# Editing a nanobody against a penicillin-binding C-terminal domain-containing protein

A glutamate stood out at this site, set on a strand where both CDR1 and CDR3 of the starting nanobody reached it. It belonged to the target, a penicillin-binding C-terminal domain-containing protein from unclassified Elusimicrobiota, possibly represented here by just one domain. All structures and binding changes below came from a model's predictions, and none was measured.

Target sequence: MARNKMKSTTTFEEREIPCHRLASVSIEYPRNGETITHPSYTVQISAIPEAIGVEISIDGGEWLACRESLGLWWYDWERYEPGEHRLLVRISKDGGIVETSTPRRFTVILPS

Starting nanobody: EVQLVESGGGLVQAGGSLRLSCVASGIIVSRHVMAWYRQPPGNERDWVATIAGDRIKYADSVKGRFTVSRDNAKNTLYLQMNSLEPEDTATYYCWDYGSEIWGQGTLVTVSS

Folding the sequences together gives this model.
């Protein structure tokens, strides 16, 4: 949730400046540091409208296309191992431009 | 290892048509974001089109004349080029964003 602290624009978190700057691609779920306990999970990704495609890399694996639906991008992930995992997403735009997210980390705990 | 092999290039009169093929191995074409690029003689590679799942985006210069498709059973990406112009003369390359691999290219020459 991108909730600004408020109101008056006169005194800001001035030492910390990039406001209104949105990432071109962002993993919405899972949240950073989340614990997942189901045997499958759908990753939810937002991207700027200019994105032609979104790709995901799981644990440094190959870059795979995500599906677009309802103004968002999705990857249906199954058969993952318990433990810590890392996701990267990236977009492709007109002219072949590629932009990559920061890593998203989360933990999987599955019932034995 | 990933390998992309383009074919279908040749000499064609202005106004004519060609279909290029990009046969892939080492990846599943439908699971990757892929693109066509072209390199006119003496110039840099220019983006032509990108396919990501069911979305296809074209460069303005080819919109309405070129169509990207794929045949999943043959693991092949196609570029159908219609209404060819001399400015379309170039070596055409298939690109896989996921593995960052180019094909060897196929030359298209459009004579007036």
């Amino acid at each position: 949730m991108a909730r600004n602290k408020m109101k008056s624009t006169t005194t800001f978190e001035e030492r910390e400046i990039p406001c209104h700057r949105l990432a071109s691609v962002s993993i919405e779920y899972p949240r950073n540091g989340e614990t997942i306990t189901h045997p499958s999970y759908t990753v939810q990704i937002s991207a700027i409208p200019e994105a032609i495609g979104v790709e995901i890399s799981i644990d440094g694996g190959e870059w795979l296309a995500c599906r677009e639906s309802l103004g968002l991008w999705w990857y249906d992930w199954e058969r993952y191992e318990p433990g810590e995992h890392r996701l990267l997403v990236r977009i492709s735009k007109d002219g072949g431009i590629v932009e990559t997210s920061t890593p998203r980390r989360f933990t999987v705990i599955l019932p034995s | 290892e990933v390998q992309l092999v383009e074919s279908g290039g040749g000499l064609v009169q202005a106004g004519g048509s060609l279909r290029l093929s990009c046969v892939a191995s080492g990846i599943i074409v439908s699971r990757h974001v892929m693109a066509w690029y072209r390199q006119p003689p003496g110039n840099e590679r220019d983006w032509v089109a990108t396919i990501a799942g069911d979305r296809i985006k074209y460069a303005d210069s080819v919109k309405g004349r070129f169509t990207v498709s794929r045949d999943n059973a043959k693991n092949t990406l196609y570029l159908q080029m219609n209404s060819l112009e001399p400015e379309d003369t170039a070596t055409y390359y298939c690109w896989d964003y996921g593995s960052e691999i180019w094909g060897q290219g196929t030359l298209v020459t459009v004579s007036s």

Residues are numbered sequentially along each chain, without an antibody numbering scheme. That glutamate was the target's Glu55, and its neighbours in the site included Ile52, the stretch from Glu62 to Glu68, and a strand bearing Arg90 and Ser92. Every edit was made to the binder, and each design was built on the running best and compared with it.

## CDR1 and CDR2 along the target's Glu62–Arg67 stretch

G53L, in CDR2, was predicted to be beneficial and became the running best. The binder's glycine had made no steady contact, whereas leucine lay against the target's Ala65, Cys66 and Arg67, probably covering surface that had gone unused. In CDR3, the backbone of Gly98 also gained a hydrogen bond to the target's Arg90.

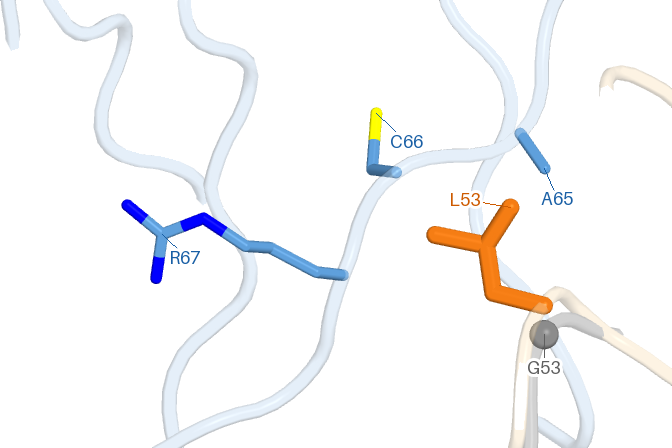
G53L beside the target's Ala65, Cys66 and Arg67, with the old side chain gray, the new one orange and target residues blue. These views use one predicted model apiece and draw its polar contacts as dashes; the discussion ignores those that don't recur across predictions.

R31V, in CDR1, scored far below the running best. Arginine had rested on the target's Leu64 and formed a backbone-to-backbone hydrogen bond with Ala65. With valine, the model could not place the binder confidently. A short, branched side chain may have suited that backbone pairing poorly.

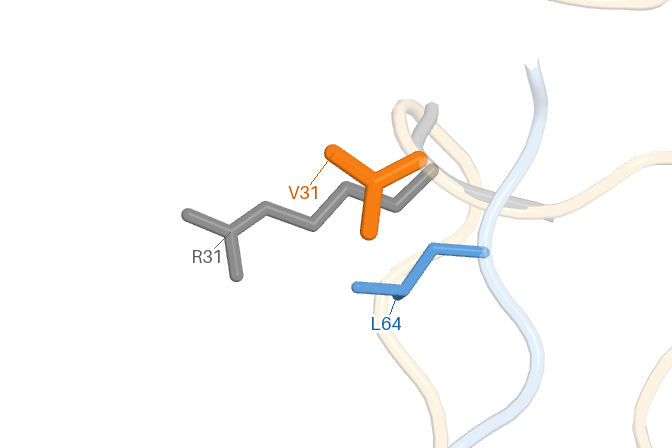
R31V near the target's Leu64.

R31F + E100W was predicted to be strongly deleterious. Aromatic rings replaced both the arginine over the target's Leu64 and the CDR3 glutamate that formed a salt bridge with its Arg90. No reliable complex emerged, and the loss could not be assigned to either edit.

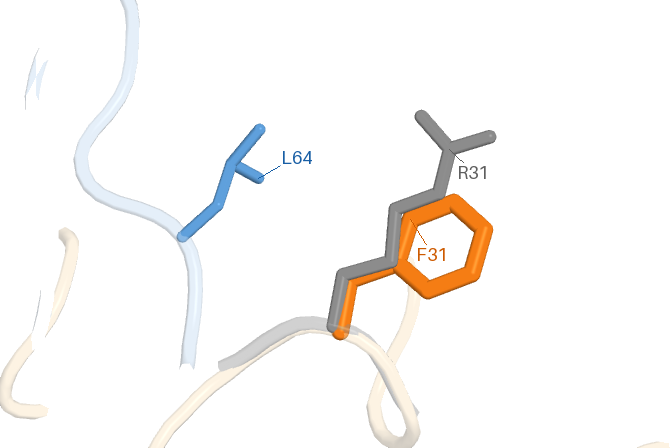
R31F near the target's Leu64.

H32R, in CDR1, scored below the running best. Histidine had touched the target's Glu62 and hydrogen-bonded to it. Arginine made a salt bridge there instead, but the bond from the binder's Gly98 to the target's Arg90 disappeared. Complementary charge apparently mattered less than the fit of the compact ring.

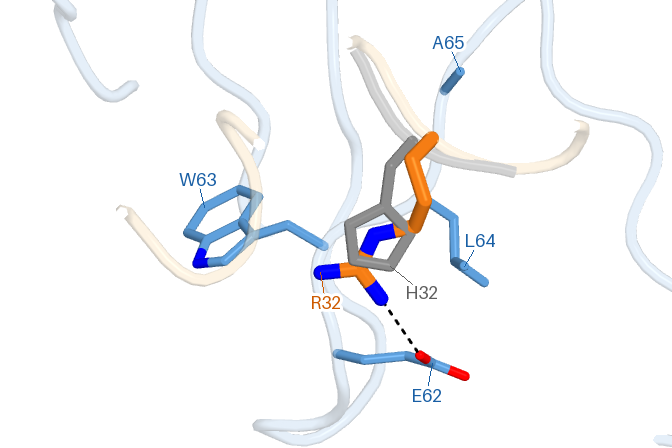
H32R with the target's Glu62, Trp63, Leu64 and Ala65.

L53A was predicted to be deleterious. Alanine still touched the target's Arg67 but no longer reached Ala65 or Cys66, and the binder's Gly98 again lost its bond to Arg90. Together with the glycine comparison, this suggested that leucine's reach was what helped.

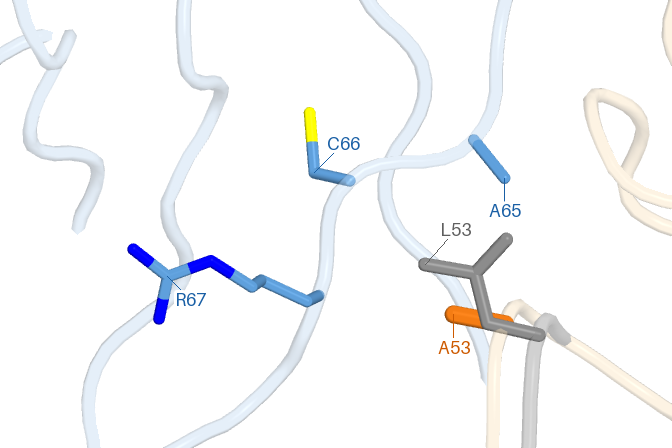
L53A beside the target's Ala65, Cys66 and Arg67.

With H32V, the design fell far below the running best and had no dependable docked structure. Valine's side chain could not supply histidine's hydrogen bond to the target's Glu62, a plausible reason why it fared worse than arginine, which had at least kept a polar link.

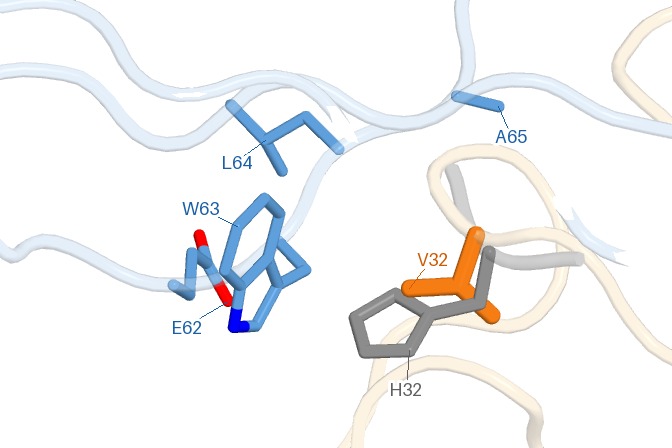
H32V with the target's Glu62, Trp63, Leu64 and Ala65.

R31K + A52Q also scored far lower, leaving the binding arrangement uncertain. Lysine preserved the positive charge beside the target's Leu64. In CDR2, the binder's Ala52 had only grazed the target's Ile52 and Gly53, so glutamine may have lacked room, although this pair could not separate the two effects.

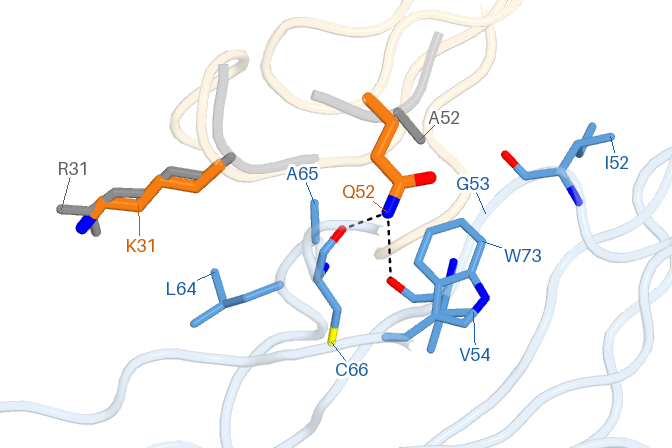
A52Q and R31K among the target's Ile52, Gly53, Val54, Leu64, Ala65, Cys66 and Trp73.

## The CDR3 backbone at the target's Glu55 and Arg90

G98L was predicted to be highly deleterious. The binder's glycine had hydrogen-bonded through its backbone to the target's Glu55 and Arg90, and the leucine design could not be docked with confidence. Glycine allows close approaches and backbone angles that other residues resist, and either could have mattered here.

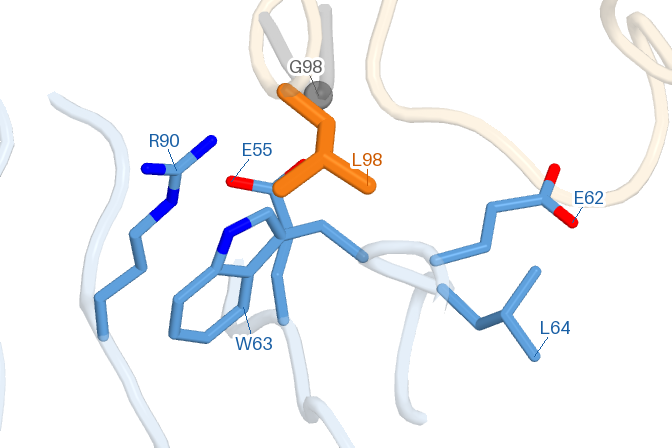
G98L laid onto the earlier design's pose, near the target's Glu55, Leu64 and Arg90.

G98H likewise scored far below the running best, with no settled binding mode. Histidine offered hydrogen-bonding groups that leucine lacked, yet did not make up for losing glycine. The difficulty therefore seemed to be bulk or backbone shape, whatever the polarity.

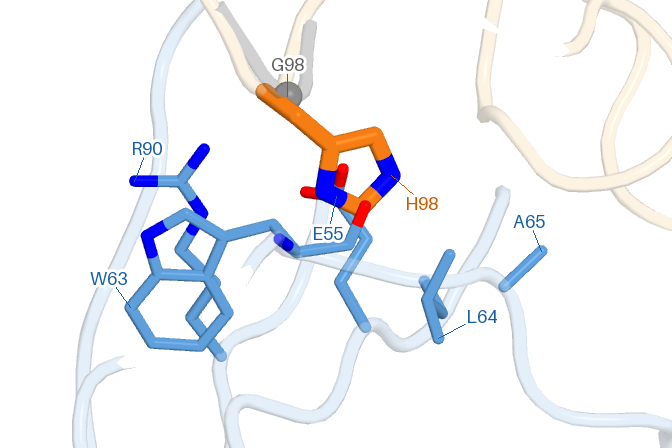
G98H laid onto the earlier design's pose, near the target's Glu55, Ala65 and Arg90.

## Around the target's Glu55, Glu62 and Glu68

V33T + R55D was predicted to be deleterious. In CDR1, Val33 had nestled against the target's Glu55 and Ala65. Threonine added a hydrogen bond to Glu55 but let go of Ala65. In CDR2, Arg55 had bonded to the target's Ala51 backbone, leaned on Glu68 and Trp73, and formed a salt bridge with Glu68. Aspartate instead put a like charge near Glu68.

The binder's Lys57 took over the links to Ala51 and Glu68, but its Thr50 left the target's Ile52 and its Gly98 lost its backbone bonds. Charge repulsion was a plausible cause, though neither edit was tested alone.

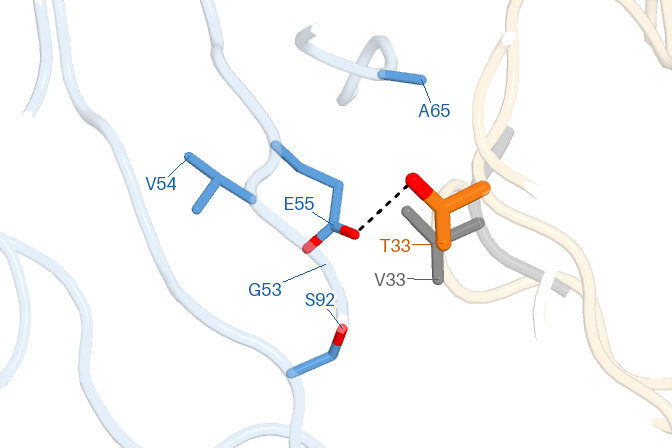
V33T with the target's Val54, Glu55, Ala65 and Ser92.

H32L + T50H scored far below the running best and yielded no trustworthy complex. Leucine removed the side chain that bonded to the target's Glu62, while histidine put a ring where CDR2's small Thr50 had met the target's Ile52. Either change could have been responsible.

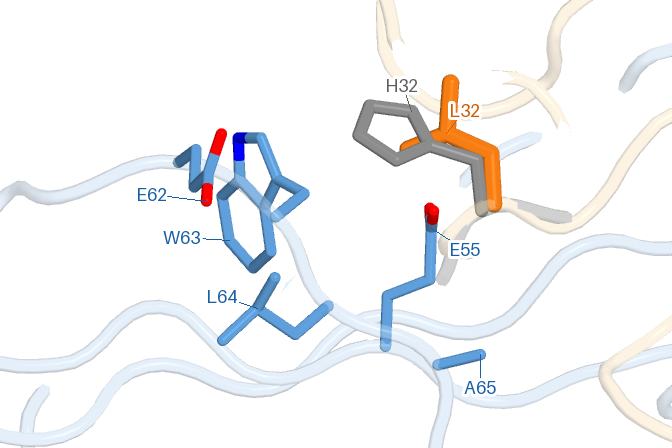
H32L near the target's Glu55, Glu62, Trp63 and Leu64.

## CDR3 and the target strand carrying Arg90 and Ser92

Y97D, in CDR3, was predicted to be strongly deleterious. Tyrosine had lain across the target's Ser92, Gly96 and Val98, with its backbone bonded to Arg90. The aspartate design had no convincing placement. It gave up the ring and probably brought a negative charge close to the target's Glu55.

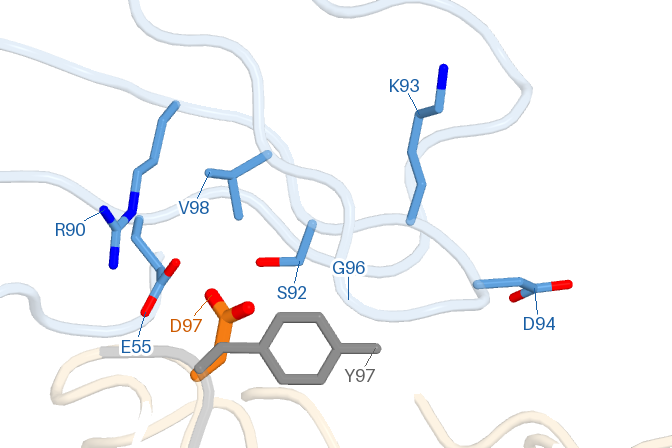
Y97D laid onto the earlier design's pose, near the target's Glu55, Arg90, Ser92 and Val98.

Y97Q + G98M came out far below the running best, again without a reliable structure. The pair removed both the ring over the target's Ser92 and the glycine beside its Glu55. Since other replacements of that glycine had been so costly, the result said little about glutamine.

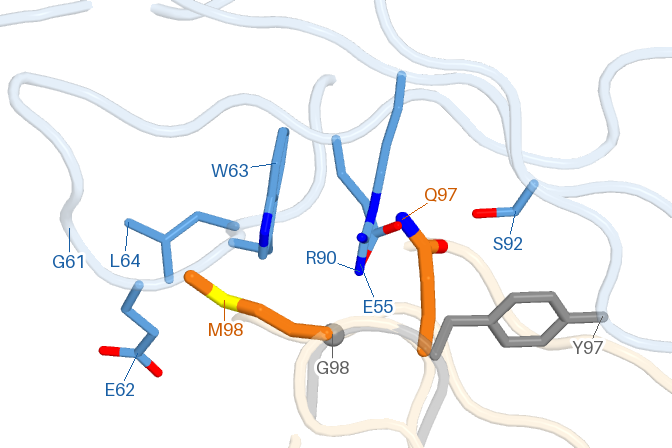
Y97Q and G98M laid onto the earlier design's pose, near the target's Glu55, Leu64, Arg90 and Ser92.

R31K + E100Q scored above the running best and was carried forward. Lysine kept arginine's contact with the target's Leu64 and its backbone bond with Ala65. Gln100 gave up the salt bridge to the target's Arg90 and only brushed Val98, while the binder's Arg55 lay less closely against Glu68. These contacts did not explain the gain, and neither edit could take sole credit. Lysine's acceptance here did cast suspicion on A52Q in the earlier pair.

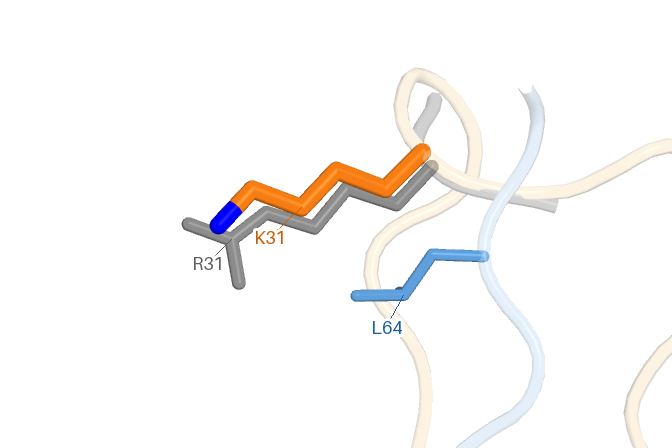
R31K near the target's Leu64.

Y97N was predicted to be beneficial and became the new running best. Asparagine kept the backbone bond to the target's Arg90, and traded the ring's contacts for hydrogen bonds to Glu55 and Ser92 and a close fit against Glu55. It is nearly the same shape as aspartate, but neutral and able to donate hydrogen bonds, which probably explained their opposite outcomes beside a glutamate.

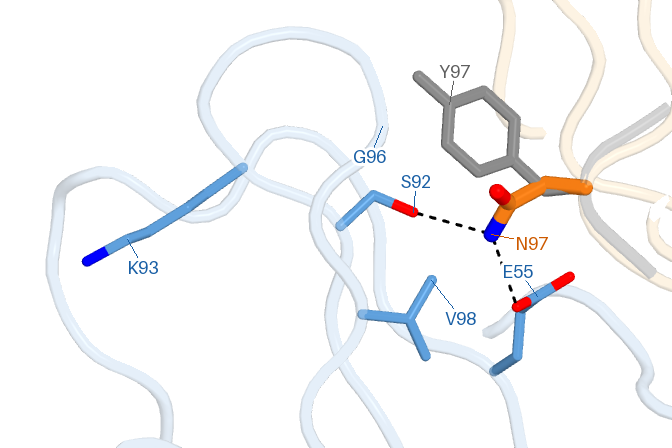
Y97N with the target's Glu55, Ser92, Gly96 and Val98.

## CDR2 beside the target's Ile52 and Glu68

T50F + L53V scored far below the running best, and its docking was uncertain. Phenylalanine may have crowded the target's Ile52, where threonine had fitted, and valine may have fallen short of leucine's span over Ala65, Cys66 and Arg67. Their contributions could not be separated.

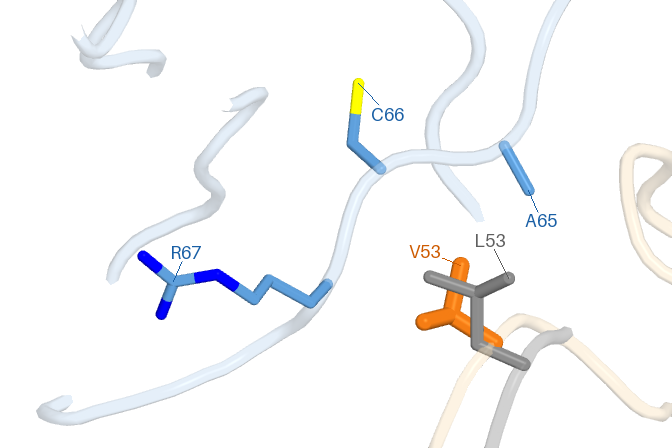
L53V beside the target's Ala65, Cys66 and Arg67.

R55G + N97R was predicted to be severely deleterious, with no credible complex. Glycine removed the binder's salt bridge to the target's Glu68, while a long arginine replaced the asparagine bonded to Glu55 and Ser92. Any attraction between that arginine and the target's Glu55 apparently could not offset the combined disruption.

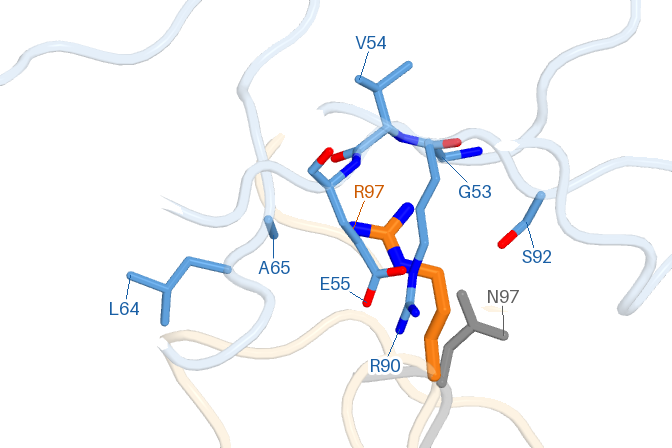
N97R laid onto the earlier design's pose, near the target's Glu55, Ala65, Arg90 and Ser92.

## The interface as a whole

The best design carried R31K + G53L + Y97N + E100Q. It scored far above the starting nanobody, although its predicted interface was only moderately confident.

Final nanobody: EVQLVESGGGLVQAGGSLRLSCVASGIIVSKHVMAWYRQPPGNERDWVATIALDRIKYADSVKGRFTVSRDNAKNTLYLQMNSLEPEDTATYYCWDNGSQIWGQGTLVTVSS

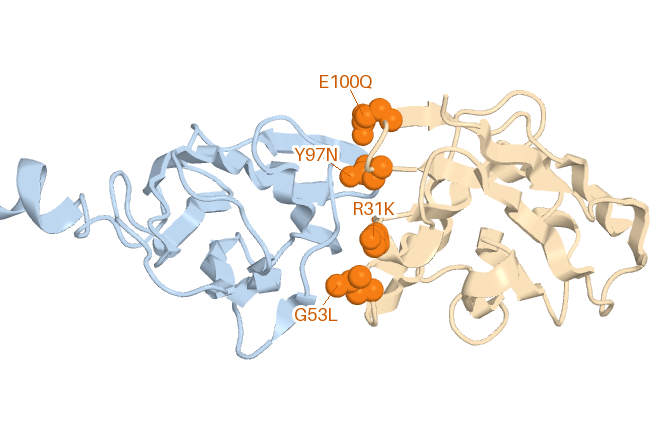
The final complex, with the target pale blue, the binder pale orange and side chains that differ from the start as orange spheres.

The predictions favored a compact CDR3 against the target's Glu55, Arg90 and Ser92, with a small, neutral hydrogen-bonding residue, Asn97, followed by Gly98. In CDR2 they favored Leu53, long enough to cover the target's Ala65 to Arg67, and retained a positive Arg55 opposite Glu68. The binder's Thr50 and Lys57 met the target's Ile52, and its framework Tyr37 and Trp47 met Gly95.

In CDR1, the favored binder had a long, flexible lysine or arginine at position 31, its backbone paired with the target's Ala65. His32 bonded to the target's Glu62, and Val33 rested on Glu55 and Ala65. The salt bridge from binder position 100 appeared dispensable, at least alongside Lys31.

The predictions argued against bulk at binder position 98, negative charge at 97, shrinking Leu53, valine at 31, and valine or arginine at 32. Larger residues at 50 and 52 and the loss of Arg55 were also disfavored, though only in paired edits. Overall, this target appeared to reward close fit and well-placed hydrogen bonds more than additional salt bridges.